# Reshaping a minibinder against a DNA packaging protein

The target was a DNA packaging protein: MLTLDVEEVKARIRVDHDFDDDEIEGLIQASEQQIQGAVSGYGQADQFYKDNNLYRLAVINQVGHHYENRSTTSQFQRHNVSQSSLALIQTLRGAYARWKSDASNTE

The starting binder: PLTKAEAEEIFLDYLDAVQDVADRFFEDEDFTEREAERELLRLKAEVMDALRDYMDDHPDGPIYIYFHGPDD

Co-folded model of the target and the binder:
Amino acid sequence: MLTLDVEEVKARIRVDHDFDDDEIEGLIQASEQQIQGAVSGYGQADQFYKDNNLYRLAVINQVGHHYENRSTTSQFQRHNVSQSSLALIQTLRGAYARWKSDASNTE
Amino acid sequence: PLTKAEAEEIFLDYLDAVQDVADRFFEDEDFTEREAERELLRLKAEVMDALRDYMDDHPDGPIYIYFHGPDD
């Protein structure tokens, strides 16, 4: 469920080469899973995340954090949420709750 | 002390500001990820400071739960 363009992410974290593309792609996938898990859990929310700038920034920020610290050997540190990503996740939870309420307003 | 209406206005302004940071990040090529991160942290510190006493007085309220909810 990769929703972000690898080249867009590379440009935003200022990577201008291709040597780390596999690592960056892996970081995107991990960050999306971590953020989506924290925001919507097991809910179907693809439409909420599509074109969602809060979500996209949260993912980019998390990837940038881990890529900058990519020499760190602990896999648990690679899954740590940065302080700004946490702020975005908290905001996304509120936005998701409102979106879910609106999506169920067929009545 | 803040009224419920004043606290809600401050909280909603914070949510709008966070959305604006995210929108600006993708609209303004000169606005960097690190600048967006700094602004998000500043906004959160500012709103938490503005709402601290209100949240302490209303620990079962939606604003308190929003900031201290299931992940805390």

Nothing was measured experimentally; all structures and binding effects were computational predictions.

## Round 1: I65→Y

What I65→Y did to predicted binding was leave it about as it was. Neither side chain at this position in the binder's third helix kept hold of the target. A hydrogen bond appeared between the backbone of binder F31 and target R12, but the starting design remained the current lead.

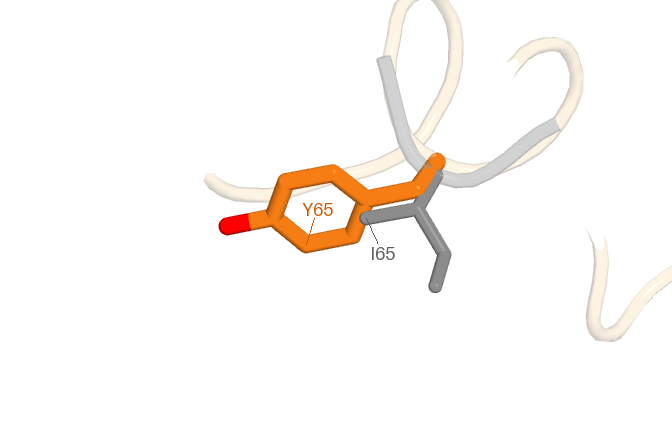
I65→Y, with the old side chain gray and the new one orange; target residues, blue in the close-ups, are too distant to appear here. The close-ups each come from a single predicted structure, whose polar contacts are dashed; the text follows the consensus of the predictions, so the two can differ.

## Round 2: A22→Q + L41→E

The thing to know about A22→Q + L41→E is that it greatly weakened the predicted interaction. Binder A22, on helix 1, had nestled against target N53, L54 and L57, while L41, on helix 2, lay against target Q83 and S84. The variant could not be placed reliably. Crowding at 22 or a new charge at 41 could have been responsible.

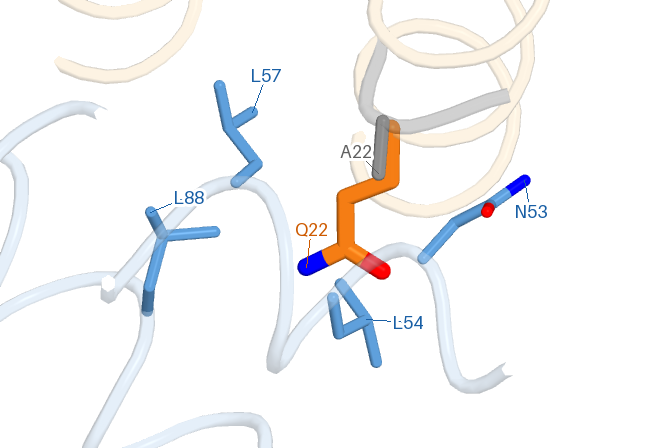
A22→Q, overlaid on the earlier pose, with target N53, L54, L57 and L88.

## Round 3: V18→H + D71→K

As for V18→H + D71→K, the binder ended up with far worse predicted binding. V18 on helix 1 had rested against target T91, whereas D71 in the binder's tail only grazed target R93. I would suspect the larger, more polar histidine, but the mutations came together and left no dependable pose to inspect.

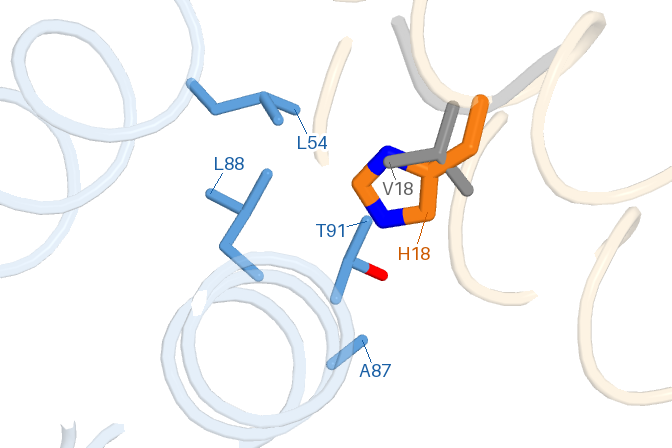
V18→H, overlaid on the earlier pose, with target L54, A87, L88 and T91.

## Round 4: D23→H

What D23→H did was weaken predicted binding. The aspartate on helix 1 had hydrogen-bonded to target N53, and with histidine the binder's placement became uncertain. Histidine can form hydrogen bonds too, but its ring may not have matched the geometry of the compact carboxylate.

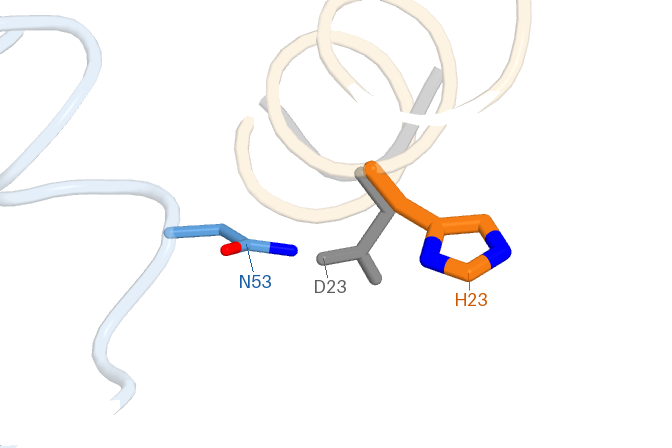
D23→H beside target N53.

## Round 5: D23→Y

The point about D23→Y is that it sharply weakened the modelled interaction. Again the binder gave up the aspartate that bonded to target N53, and again no trustworthy pose emerged. Taken with the histidine, this suggested that position 23 suited a short polar group better than a ring.

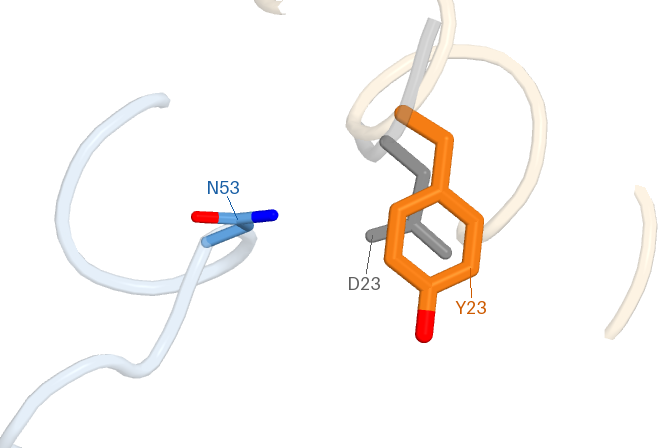
D23→Y beside target N53.

## Round 6: D71→V

With D71→V, the binder was expected to bind about as well as before. The aspartate had only brushed target R93, and valine found no lasting partner, so the charge seemed dispensable. The starting design was still the current lead.

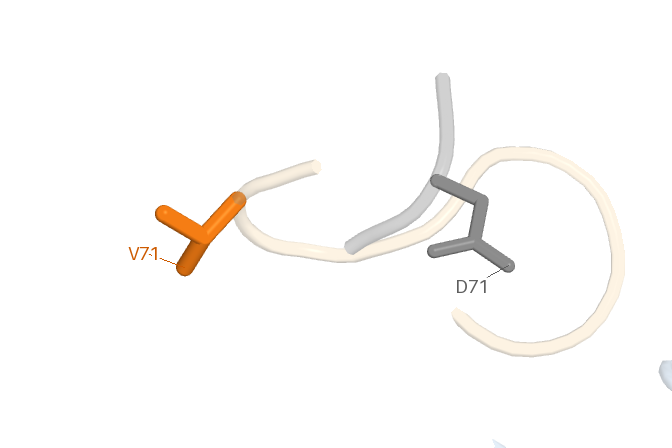
D71→V, with the old binder overlaid on the new pose and no target residue near enough to draw.

## Round 7: A22→N + F26→W + E33→Q

The effect of A22→N + F26→W + E33→Q was a large loss of predicted binding. Binder A22 and F26, a helical turn apart, had together covered target N53, L54, R56, L57 and I60, while E33 on helix 2 met target N61. Enlarging both neighbours may have overfilled that patch, though the complex was too uncertain to show it.

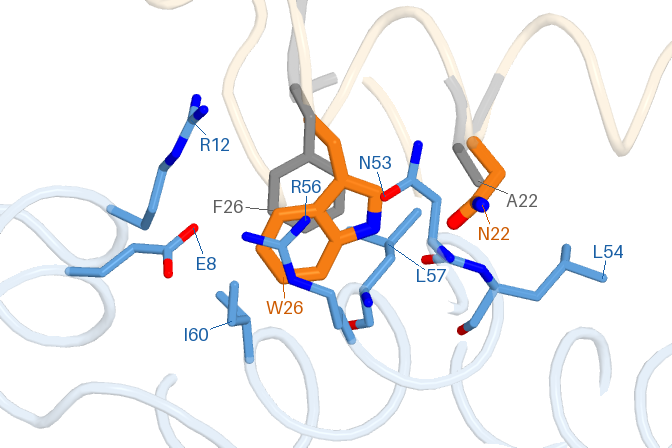
F26→W + A22→N, overlaid on the earlier pose, with target residues including N53, L54, R56, L57 and I60.

## Round 8: L40→V

The thing to know about L40→V is that it greatly strengthened the predicted interaction. This helix 2 position leaned on target L88 both before and after; the contacts that changed were elsewhere. Binder F11 now met target G94, and binder Y14 lay against target T91 and hydrogen-bonded to it. Meanwhile binder Q19 and E33 eased off target L54 and N61, respectively, and binder E37 lost its hydrogen bond to target S84.

My reading is that the shorter side chain, still hydrophobic, let the binder settle differently and engage more of the early part of helix 1. This variant became the current lead.

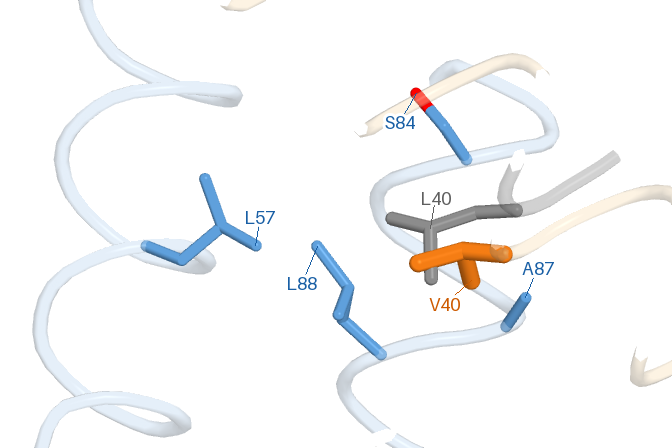
L40→V among target L57, S84, A87 and L88.

## Round 9: T32→V + L41→K

As for T32→V + L41→K, the binder ended up binding worse in the prediction. Loop residue 32 lost its glancing contact with target R14. Lysine at 41 kept target Q83 but not S84, and binder E37 came away from target N61. Both charged replacements for L41 had thus appeared in poorer variants, although neither was tested alone.

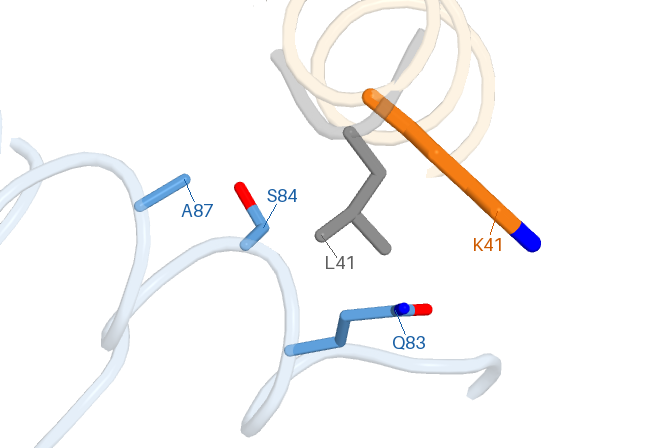
L41→K with target Q83, S84 and A87.

## Round 10: V18→Y + A36→D + Y66→Q

What V18→Y + A36→D + Y66→Q did to computed binding was weaken it severely. Binder Y18 still reached target T91, and D36 on helix 2 put a carboxylate at the edge of the target's hydrophobic L57. On helix 3, Q66 kept the tyrosine's contacts with target R93 and G94 and bonded to the G94 backbone, but lost A97. Extra bulk, a poorly placed charge or the missing ring could each have contributed.

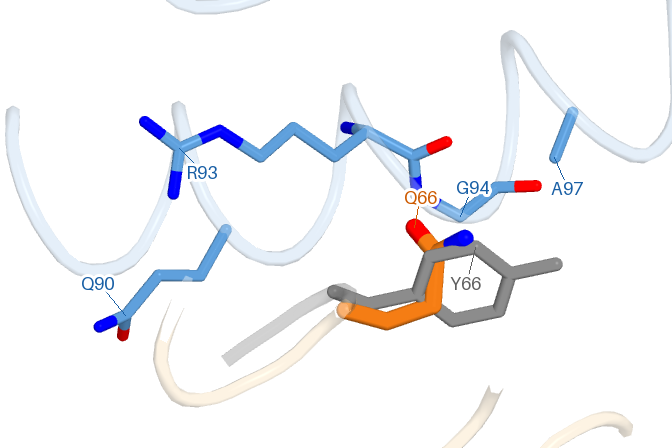
Y66→Q with target Q90, R93, G94 and A97.

## Round 11: F26→E + E33→L

The point about F26→E + E33→L is that it strengthened the modelled interaction. Binder E26 gave up the phenylalanine's contacts with target L57 and I60 but formed a salt bridge to R56, despite the like charge of target E8 nearby. Binder L33 settled against target I60 and N61, which glutamate had only skimmed.

Binder F25 also gained contact with target I60, while the binder's F31 backbone and E37 hydrogen-bonded to target R12 and S84, respectively. The pair plausibly moved charge and hydrophobic surface to more suitable partners, and both mutations entered the current lead.

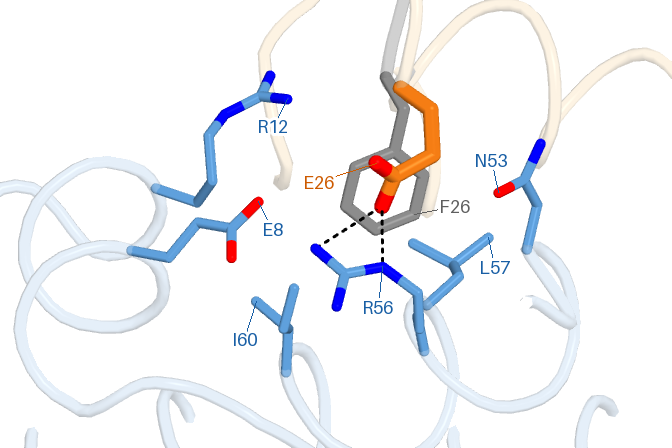
F26→E with target E8, R12, N53, R56, L57 and I60.

## Round 12: D16→P

With D16→P, the binder's predicted affinity ended up far lower. The aspartate's salt bridge to target R98 vanished, as did the contacts of binder F11 and L12 with target G94 and R98, and the backbone hydrogen bond between binder Y66 and target R93. Proline lacks the amide hydrogen a helix relies on, so it probably distorted helix 1 besides removing the charge.

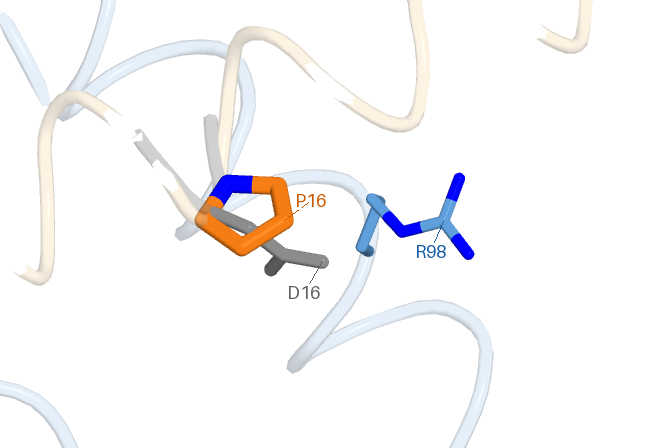
D16→P beside target R98.

## Round 13: L15→W + Y66→E + D71→Y

What L15→W + Y66→E + D71→Y did was reduce predicted binding. On helix 1, W15 met target T91 and G94 as leucine had, but its neighbours F11 and L12 lost contacts and Y14 lost its bond to T91, perhaps displaced by the indole. Binder E66 made a backbone hydrogen bond to target Q90 but no longer covered R93, G94 and A97. Position 71 stayed unengaged.

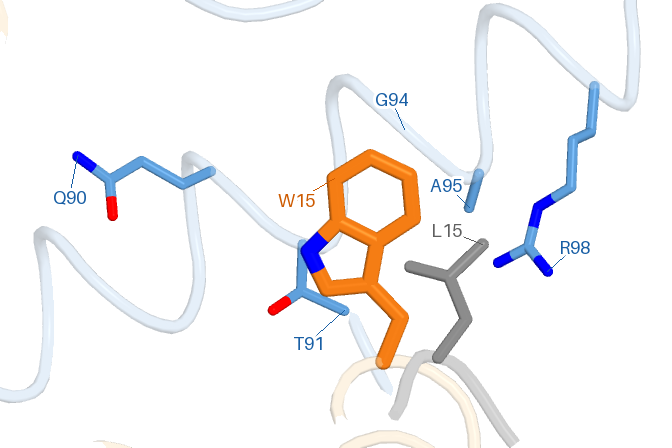
L15→W with target Q90, T91, G94, A95 and R98.

## Round 14: E37→Q + D71→V + D72→N

The thing to know about E37→Q + D71→V + D72→N is that it strengthened the computed interaction. On helix 2, Q37 traded glutamate's hydrogen bonds to target H65 and S84 for one to N61, while staying against S84. The binder's tail also docked: V71 met target I89 and made a backbone hydrogen bond to target Q34, and the backbones of binder G69 and P70 bonded to target R93. Binder N72 remained free.

D71→V alone had made little difference in round 6, so any benefit from it apparently depended on the accompanying or intervening mutations. All three were carried into the current lead.

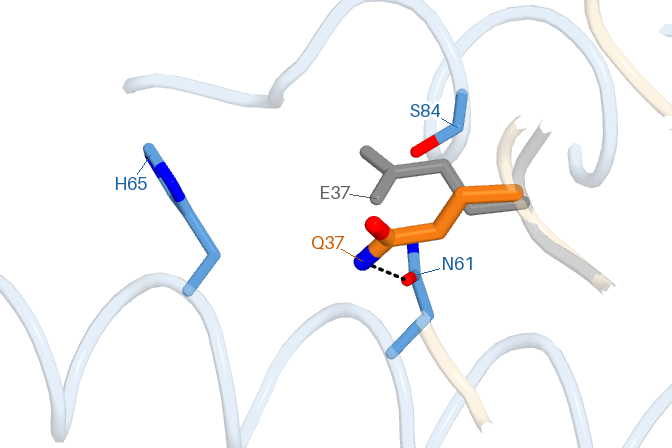
E37→Q with target N61, H65 and S84.

## Round 15: E35→D + K44→H

As for E35→D + K44→H, the binder was predicted to bind much as before. Both sat on helix 2, where position 35 had no persistent partner either way. H44 reproduced lysine's contact with target A87 and hydrogen bond to target Q90, which may explain the tolerance. Neither mutation was kept.

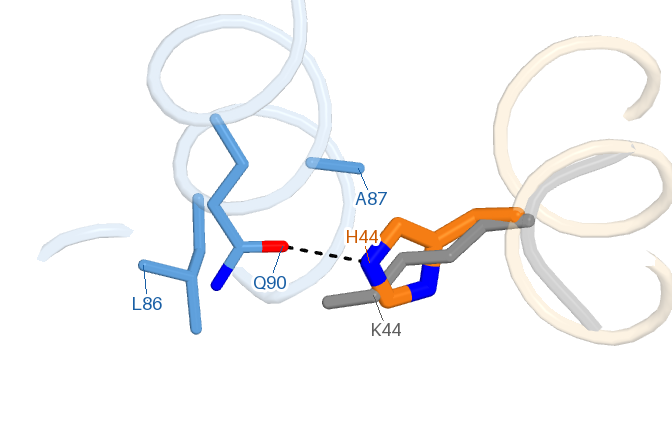
K44→H with target L86, A87 and Q90.

## Round 16: E26→D

What E26→D did to modelled binding was leave it essentially unchanged. The shorter acid still touched target N53, but lost both the salt bridge to target R56 and the close approach to target E8. Those effects may have cancelled, or new contacts, such as binder N72 bonding to target Q34, may have compensated. The current lead retained E26.

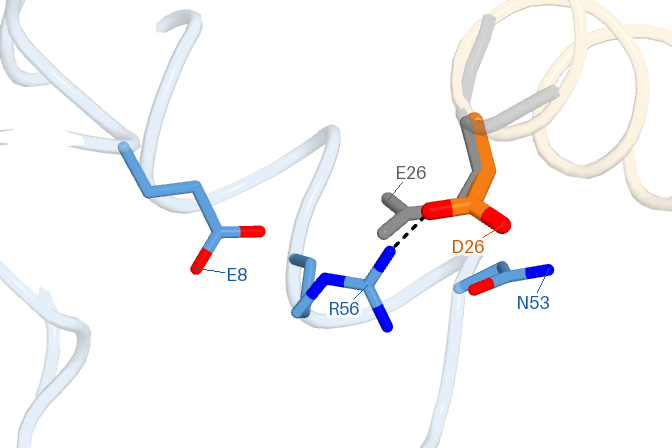
E26→D with target E8, N53 and R56.

## Round 17: D23→N + E26→D

The point about D23→N + E26→D is that it left the predicted interaction about the same. Binder N23 preserved the hydrogen bond to target N53, suggesting that size and bonding geometry mattered more there than charge. This time binder D26 did form the salt bridge to target R56, with target E8 close by. The current lead stayed as it was.

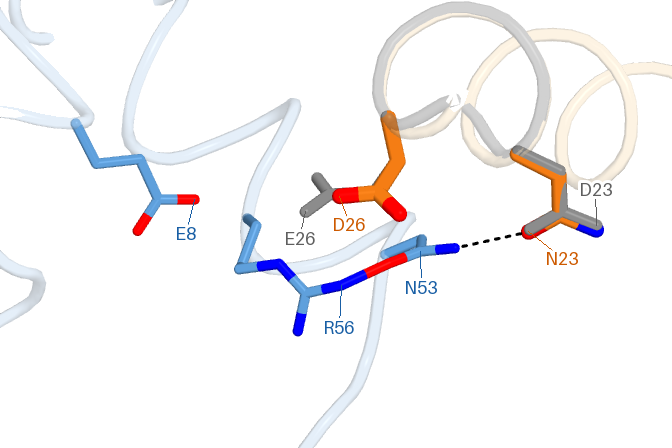
D23→N + E26→D with target E8, N53 and R56.

## The best design and what the target wants

The best design came from round 14 and carried F26→E + E33→L + E37→Q + L40→V + D71→V + D72→N. Its predicted binding was far better than that of the starting design, and its interface was modelled with confidence.

Its sequence: PLTKAEAEEIFLDYLDAVQDVADRFEEDEDFTLREAQREVLRLKAEVMDALRDYMDDHPDGPIYIYFHGPVN

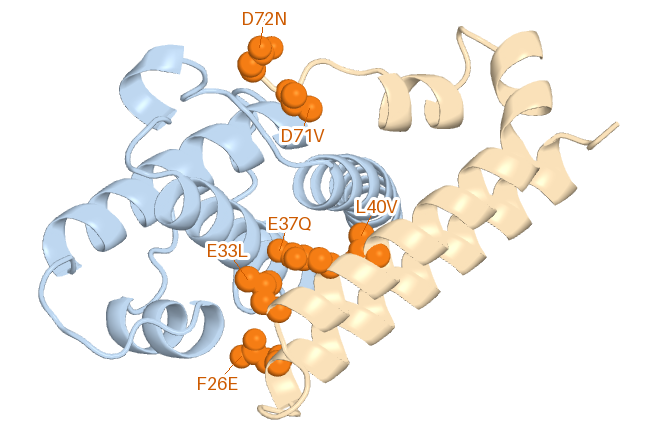
The final complex, with the target pale blue, the binder pale orange and side chains that differ from the start as orange spheres.

Along binder helix 1, the predictions favored an unbroken helix presenting F11, Y14, L15 and V18 to target T91, G94 and A95, with a small A22 and an aromatic F25 against the patch around target L57. They favored a short hydrogen-bonding residue, aspartate or asparagine, at 23 for target N53, and accepted either acid at 26 near target R56.

On helix 2, the clearest single preference was for valine over leucine at 40, against target L88. The favored combinations also placed leucine at 33 against target I60, glutamine at 37 for target N61, leucine at 41 against target Q83 and S84, and lysine or histidine at 44 for target Q90. Further along, they kept the ring of binder Y66 over target R93, G94 and A97, and an uncharged tail making backbone hydrogen bonds, with V71 against target I89.

The predictions argued against proline at binder position 16 and rings at 23. Less firmly, because these changes only came in combinations, they disfavored larger side chains at 15, 18 and 22, charges at 36 and 41, and replacing the tyrosine at 66 with glutamine or glutamate.